Interviewer: The site includes the target's very first residue, a methionine at the loose tip of the chain. The target is a ToxN/AbiQ family toxin from a type III toxin-antitoxin system of unclassified Eubacteriales.

The target sequence is MIRLEFYYINLEYAEFLRGFDSRVSYLKDGKEHRPYVGVILLVDSINYFAPLSSPKLKHIRMKNKQDFIKINNGKWGAINFNNMIPVHIDCCREIEINNIEDSAYKDLLRNQLSWCNSKREHLEKIAFRLHELIITDKADSGLKSRCCDFKVLEKKCREWN

The starting minibinder is MTPKEQIAELTKEYRQLKAELGAAKRAGAPKAEVRAIVDQMRPIAERAEKLYETVDSPRQRLELRMLDQGIAQN

Predicted starting complex, target first:
């Protein structure tokens, strides 16, 4: 299988999606470099990418959820599947981790990426199940309120051009 | 064949099998028949993986990753 990679998402495209769903991660004001892992799910030629969170002390105590998965038990942050988005093929770029100047951040990304690939099948099943629950309206109200509106965003992704 | 042409051919082969799979499922085909169609996708994934190791274009790398992911989900 071809490995997962980390990507930056085009700011204009991300803000376009945020116009229709405020749960899309905010990337302005110095946050343009939020990494996303992908392709974590494919739906009718539409790519899904999930944002990563940097490690915080709270991650250690948090529990995995249907939409939130800790990386190395929270030591290396988490994957926010609730904020995963469909990404137009021309609206992302692969992160060249080796070119990152901050050595601590470079090592964090290497560790996160290696962990993601070691758990790839599990992560893909989480994305698939989450998408299924939201699209079929079978998610509980809490999960529904946290997750992006995948159906609306997929429509807007197709309209991007 | 160029990488672009190889990706286009792999994508075409996959789309034909995906259409065949959809038709079989709608017709209520036996599990063995559905499995046989899915199994025909494996050589496409293997060719995509080998091609991926040789391409430098970010777009081509993403296209191959999409194809690999799509096949894996069947």
């Amino acid at each position: 299988m071809i490995r997962l990679e980390f990507y930056y998402i085009n700011l204009e495209y991300a803000e376009f999606l945020r116009g229709f769903d405020s749960r899309v991660s905010y990337l302005k004001d110095g946050k343009e470099h939020r990494p996303y892992v992908g392709v974590i799910l494919l739906v009718d030629s539409i790519n899904y990418f999930a944002p990563l969170s940097s490690p915080k002390l709270k991650h250690i105590r948090m529990k995995n959820k249907q939409d939130f998965i800790k990386i190395n038990n929270g030591k290396w942050g988490a994957i926010n599947f609730n904020n995963m988005i469909p990404v137009h093929i021309d609206c992302c770029r692969e992160i060249e981790i080796n070119n990152i100047e901050d050595s601590a951040y470079k090592d964090l990304l290497r560790n996160q990426l290696s962990w993601c690939n070691s758990k790839r099948e599990h992560l893909e099943k989480i994305a698939f199940r989450l998408h299924e629950l939201i699209i079929t309206d079978k998610a509980d109200s809490g999960l529904k309120s946290r997750c992006c509106d995948f159906k609306v965003l997929e429509k807007k992704c197709r309209e991007w051009n | 064949m160029t990488p672009k042409e190889q990706i286009a051919e792999l994508t075409k082969e996959y789309r034909q099998l995906k259409a065949e799979l959809g038709a079989a499922k709608r017709a209520g085909a036996p599990k063995a028949e559905v499995r046989a169609i899915v199994d025909q996708m494996r050589p496409i994934a293997e060719r995509a993986e080998k091609l991926y190791e040789t391409v430098d274009s970010p777009r081509q790398r993403l296209e191959l990753r999409m194809l690999d992911q799509g096949i894996a989900q069947n």

Designer: Every structure and binding effect here is computed, not measured. The binder meets the target mainly through its third helix. Each round edits the template, the best design so far, which changes only when a variant is predicted to beat it.

Interviewer: Round one puts methionine in place of Arg65, leucine in place of Asp68 and methionine in place of Gly70. The first two pair with target Glu5 and Arg120, respectively, while the glycine grazes Leu42. True or false: this favors binding.

Designer: False; predicted binding is far worse, with no reliable placement. Losing both charges may be responsible.

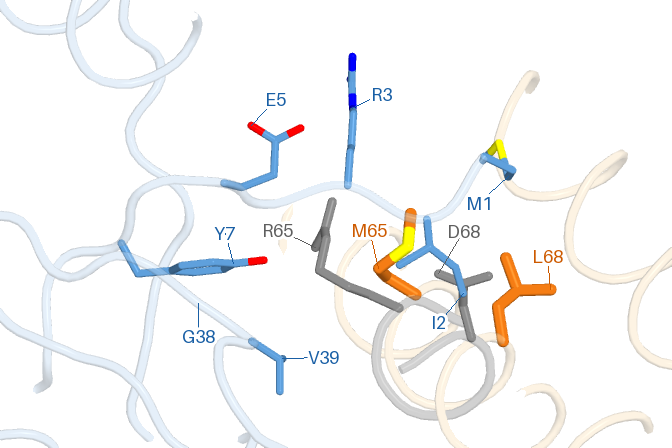
Methionine at 65 and leucine at 68 near target Met1, Ile2 and Glu5, with old side chains gray, new ones orange and target residues blue. In every panel, a dashed line is a polar contact in that particular model; the discussion ignores those that don't recur across predictions.

Interviewer: Next come threonine in place of Lys18, alanine in place of Tyr52 and leucine in place of Gln60. Only the tyrosine holds a contact, with target Ile2. Which binds more strongly, variant or template?

Designer: Neither; they are predicted to be equivalent. Alanine still reaches Ile2, so the ring seems dispensable.

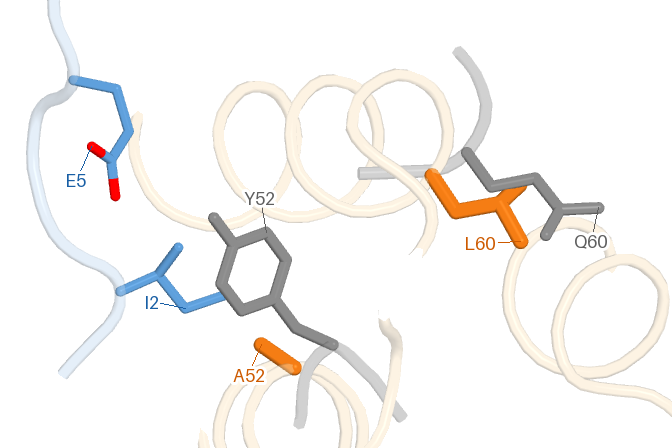
Alanine at 52 and leucine at 60, with target Ile2 and Glu5.

Interviewer: Asp68 lies against target Met1 and Ile2, hydrogen-bonding to the latter's backbone. How does glutamate in place of Asp68 affect the favorability of binding?

Designer: It goes down in the prediction. Glutamate keeps those contacts and the Arg120 salt bridge, but binder Arg65 loses target Glu5 and Tyr7. The extra carbon probably disturbs that neighbor.

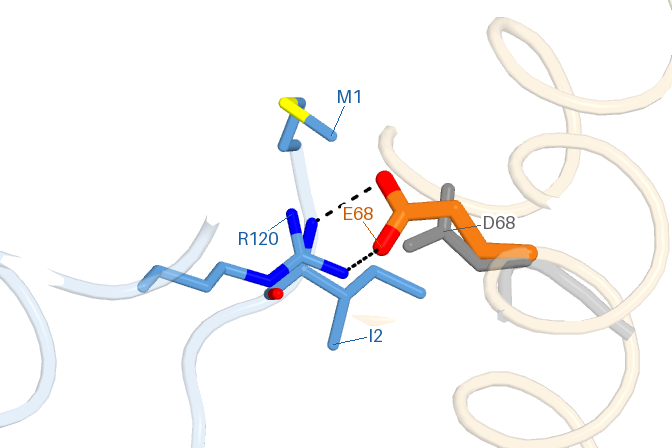
Glutamate at 68, with target Met1, Ile2 and Arg120.

Interviewer: Take proline in place of Glu49, isoleucine in place of Leu62 and methionine in place of Glu63. Glu49 bonds to target Met1's backbone, and the others touch target Ile89. Does this favor binding?

Designer: No, predicted binding is much weaker. The Met1 bond disappears, and methionine only skims Ile89. Proline may also strain the second helix, though no edit is isolated.

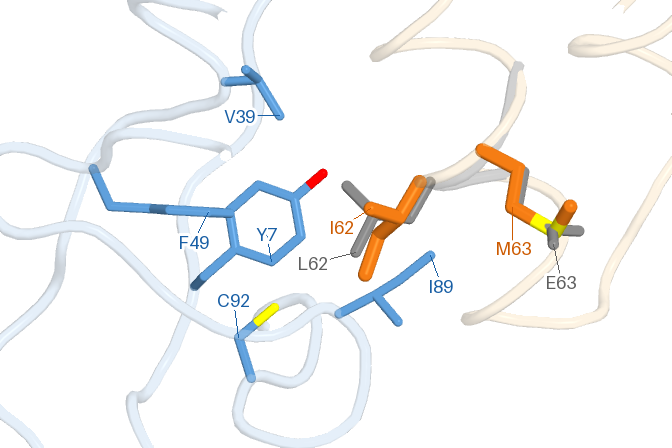
Isoleucine at 62 and methionine at 63, with target Tyr7, Phe49 and Ile89.

Interviewer: Now phenylalanine in place of Tyr52, glutamate in place of Asp68 and serine in place of Gln73. The first two touch target Ile2, and Gln73 bonds to target Leu42's backbone. Which ranks higher?

Designer: The template, by a wide predicted margin; the variant finds no dependable pose. Glutamate already hurts alone, and serine may fall short of Leu42.

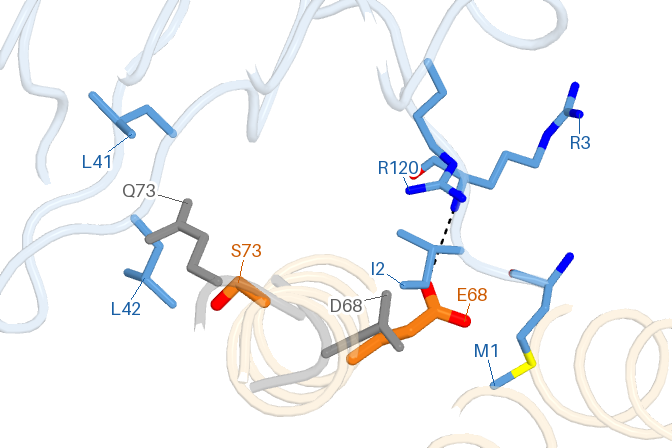
Glutamate at 68 and serine at 73, with target Ile2, Leu42 and Arg120.

Interviewer: What happens to favorability with valine in place of Thr11, which makes no lasting target contact?

Designer: It is essentially unaffected in the model. Valine also stays off the interface, in the first helix.

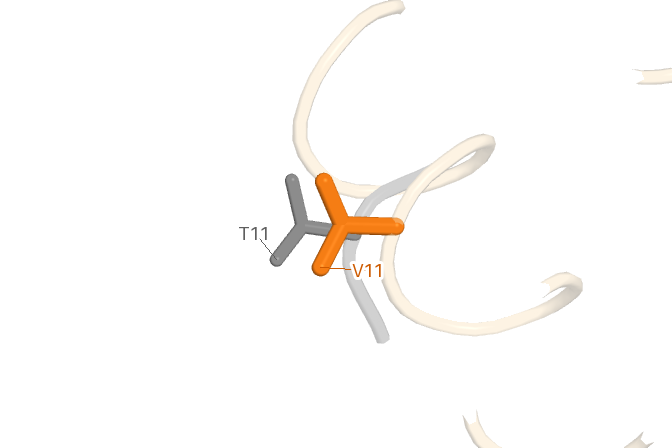
Valine at 11, with no target residue close enough to draw.

Interviewer: Consider valine in place of Glu63, serine in place of Asp68 and leucine in place of Gly70, which meet target Ile89, Ile2 and Leu42, respectively. True or false: binding benefits.

Designer: False; it is expected to suffer badly, and the pose is uncertain. Losing the aspartate or crowding Leu42 could each contribute.

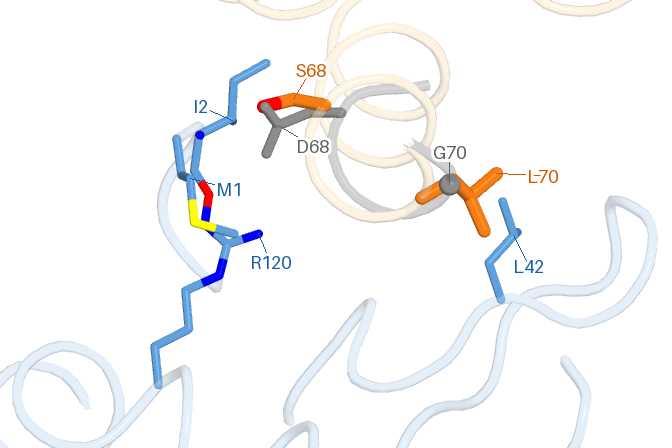
Serine at 68 and leucine at 70, overlaid on the template's pose near target Ile2, Leu42 and Arg120.

Interviewer: Rank threonine in place of Lys18, alone, against the template. The lysine has no steady target partner.

Designer: They look equivalent in the prediction. Threonine finds no partner either.

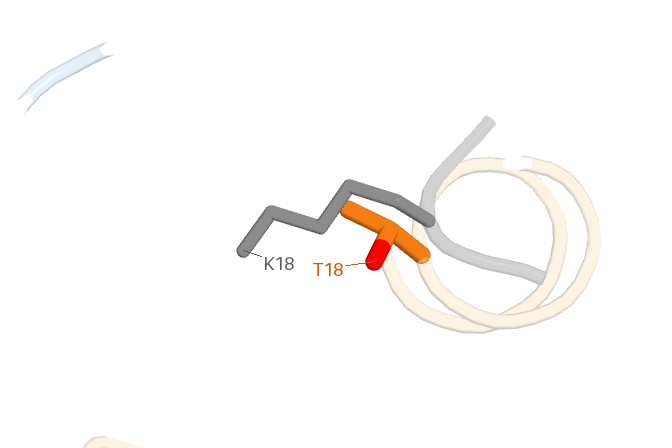
Threonine at 18, with no target residue nearby.

Interviewer: Pro58, early in the third helix, has no persistent contact. How does serine in place of Pro58 affect favorability?

Designer: It is predicted to go up, so this becomes the template. Serine hydrogen-bonds to target Glu94's backbone, which proline cannot do, and that plausibly helps. Binder Arg65 also gives up its Glu5 salt bridge.

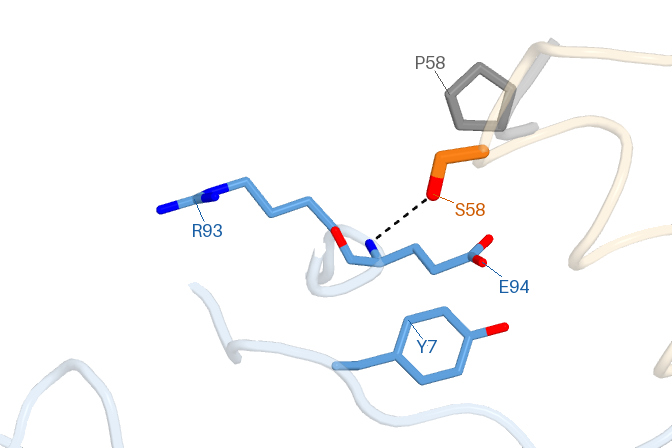
Serine at 58, with target Tyr7, Arg93 and Glu94.

Interviewer: Arg65 now bonds to the backbones of target Ile2 and Val39 and pairs with Glu124. Would lysine in place of Arg65 favor binding?

Designer: No; predicted binding is about unchanged. Lysine rests against Ile2, Glu5 and Val39 and bonds to target Arg3's backbone. Either long, positive side chain seems to fit.

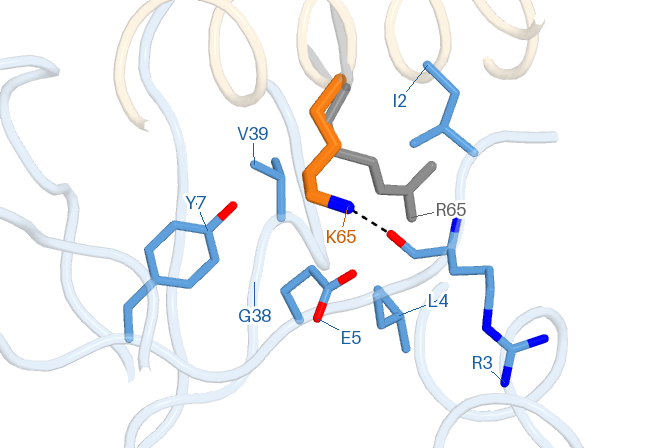
Lysine at 65, with target Ile2, Arg3, Glu5 and Val39.

Interviewer: Next are methionine in place of Arg59, leucine in place of Arg65 and threonine in place of Met66. The arginines pair with target Asp90 and Glu124, and Met66 touches Leu42 and Asn47. Which design is stronger?

Designer: The template is predicted to be far stronger, and the variant has no convincing pose. Removing those salt bridges is a likely contributor.

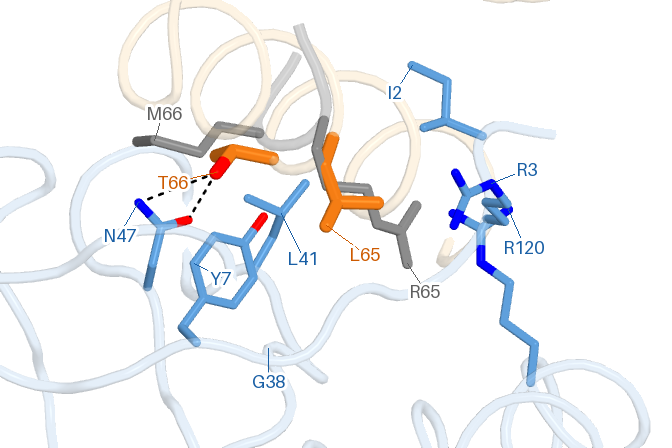
Leucine at 65 and threonine at 66, with target Ile2, Leu41 and Asn47.

Interviewer: On this template, how does threonine in place of Lys18, still without a target partner, affect favorability?

Designer: The computed value hardly moves. Threonine stays clear of the target too.

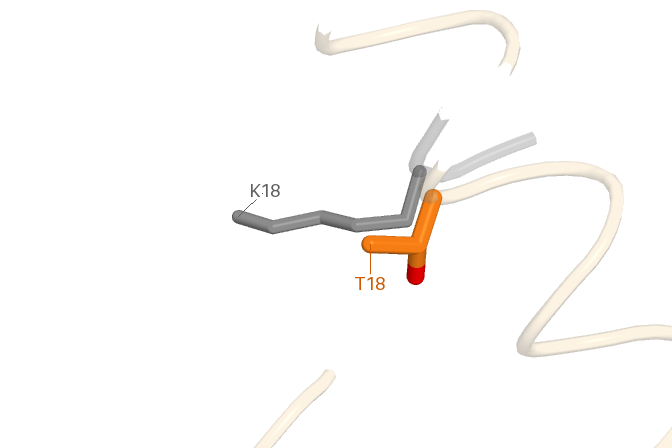
Threonine at 18, with no target residue in range.

Interviewer: Try valine in place of Arg59, phenylalanine in place of Met66 and histidine in place of Gln69. Arg59 pairs with target Asp90, Met66 touches Asn47, and Gln69 brushes Val39 through Leu42. True or false: this helps.

Designer: False; modelled binding drops sharply, leaving no trustworthy pose. The lost charge or the rigid rings might explain it.

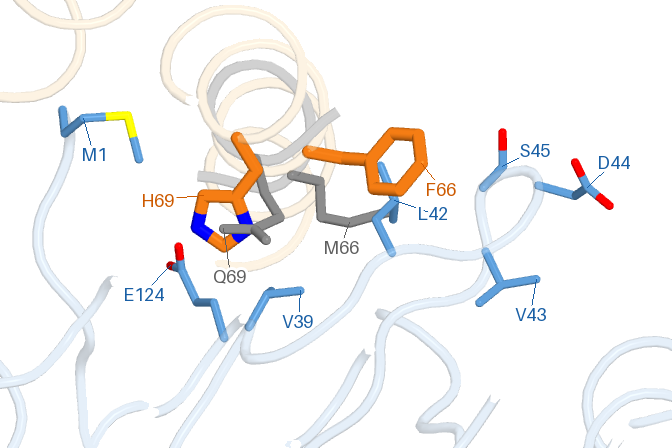
Phenylalanine at 66 and histidine at 69, overlaid on the template's pose near target Val39, Leu42 and Glu124.

Interviewer: Rank isoleucine in place of Arg65, tyrosine in place of Met66 and isoleucine in place of Asp68 against the template. Arg65 and Asp68 bond to target Ile2's backbone, and Met66 touches Leu42.

Designer: The template is expected to bind far more strongly, and the variant's placement is unresolved. Isoleucine side chains cannot make those hydrogen bonds, which probably matters.

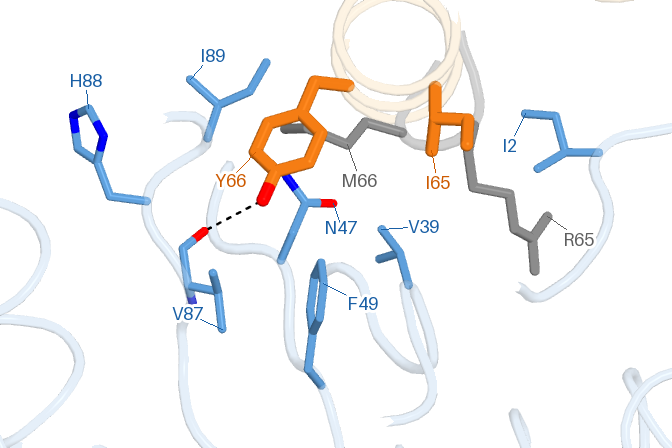
Isoleucine at 65 and tyrosine at 66, with target Ile2, Val39 and Asn47.

Interviewer: What about tyrosine in place of Arg61, aspartate in place of Glu63 and phenylalanine in place of Ala72? Arg61 pairs with target Glu5 and Glu94, Glu63 touches Ile89, and Ala72 touches Met1.

Designer: Predicted favorability falls steeply, with no settled pose. Lost salt bridges or crowding at Met1 are both possible causes.

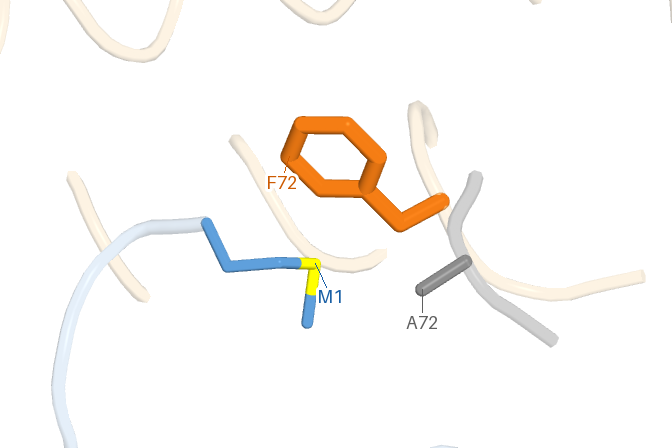
Phenylalanine at 72, overlaid on the template's pose beside target Met1.

Interviewer: True or false: tyrosine in place of Arg65, the residue bridging target Ile2 and Val39, favors binding.

Designer: False; this edit alone makes predicted binding far worse and the pose unreliable. Since lysine is tolerated, the spot seems to need flexible reach and positive charge.

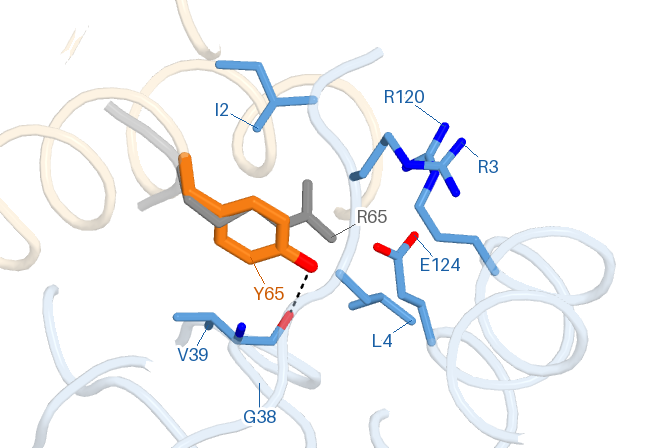
Tyrosine at 65, with target Ile2, Val39, Arg120 and Glu124.

Interviewer: Take arginine in place of Lys12, proline in place of Ser58 and leucine in place of Gln69. Lys12 has no steady contact, Ser58 bonds to target Glu94, and Gln69 skims Val39 through Leu42. Which ranks higher?

Designer: The variant is predicted to be stronger and becomes the template. Leucine settles against Val39, Ile40, Leu41, Leu42 and Glu124, while proline loses the Glu94 bond and Arg12 stays off the target. Filling that largely hydrophobic patch is the likeliest reason, though leucine is never tested alone.

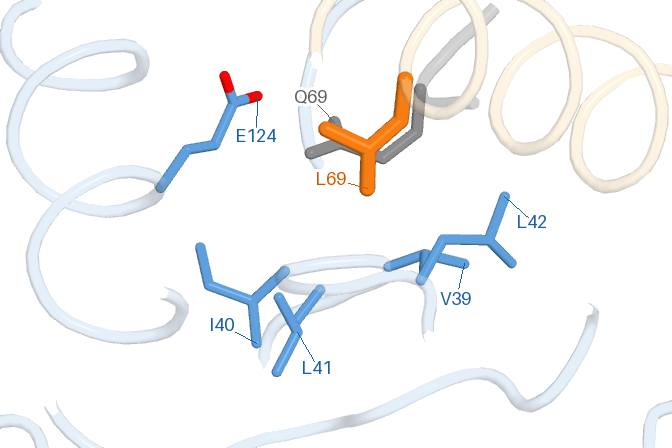
Leucine at 69, with target Val39, Ile40, Leu41, Leu42 and Glu124.

Interviewer: Which design is best overall?

Designer: That last one, with a confident modelled interface and far better predicted binding than the start. With Pro58 restored, it differs only by Arg12 and Leu69.

Its sequence is MTPKEQIAELTREYRQLKAELGAAKRAGAPKAEVRAIVDQMRPIAERAEKLYETVDSPRQRLELRMLDLGIAQN

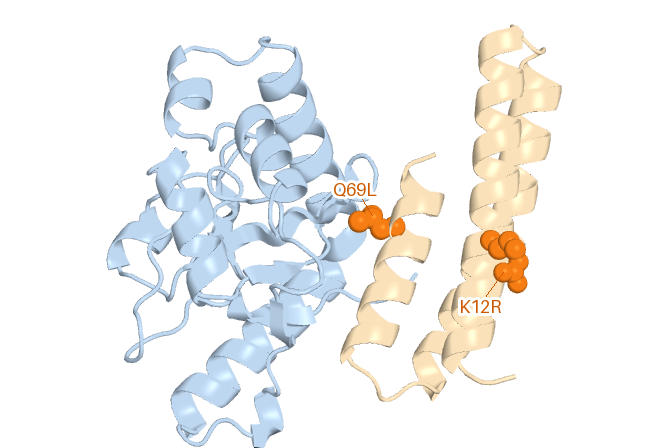
The final complex, with the target pale blue, the binder pale orange and side chains differing from the start as orange spheres.

Interviewer: So what does this target want from a binder?

Designer: The predictions favor arginine or lysine at binder position 65, between target Ile2 and Val39, and aspartate at 68, against Met1 and Ile2. They also seem to favor leucine at 69, on the hydrophobic stretch from Val39 to Leu42. Serine at 58 helps in one setting but is not essential.

Around that core, binder Arg59 and Arg61 pair with target Asp90 and Glu94, Leu62 and Met66 supply packing, and Glu49 and Gln73 bond to the target's backbone. These change only in groups, so their individual worth is uncertain. Binder positions 11, 18, 52 and 60 look tolerant. The predictions argue against tyrosine at 65, glutamate at 68, and combinations that trade the interface's charged residues for hydrophobic ones.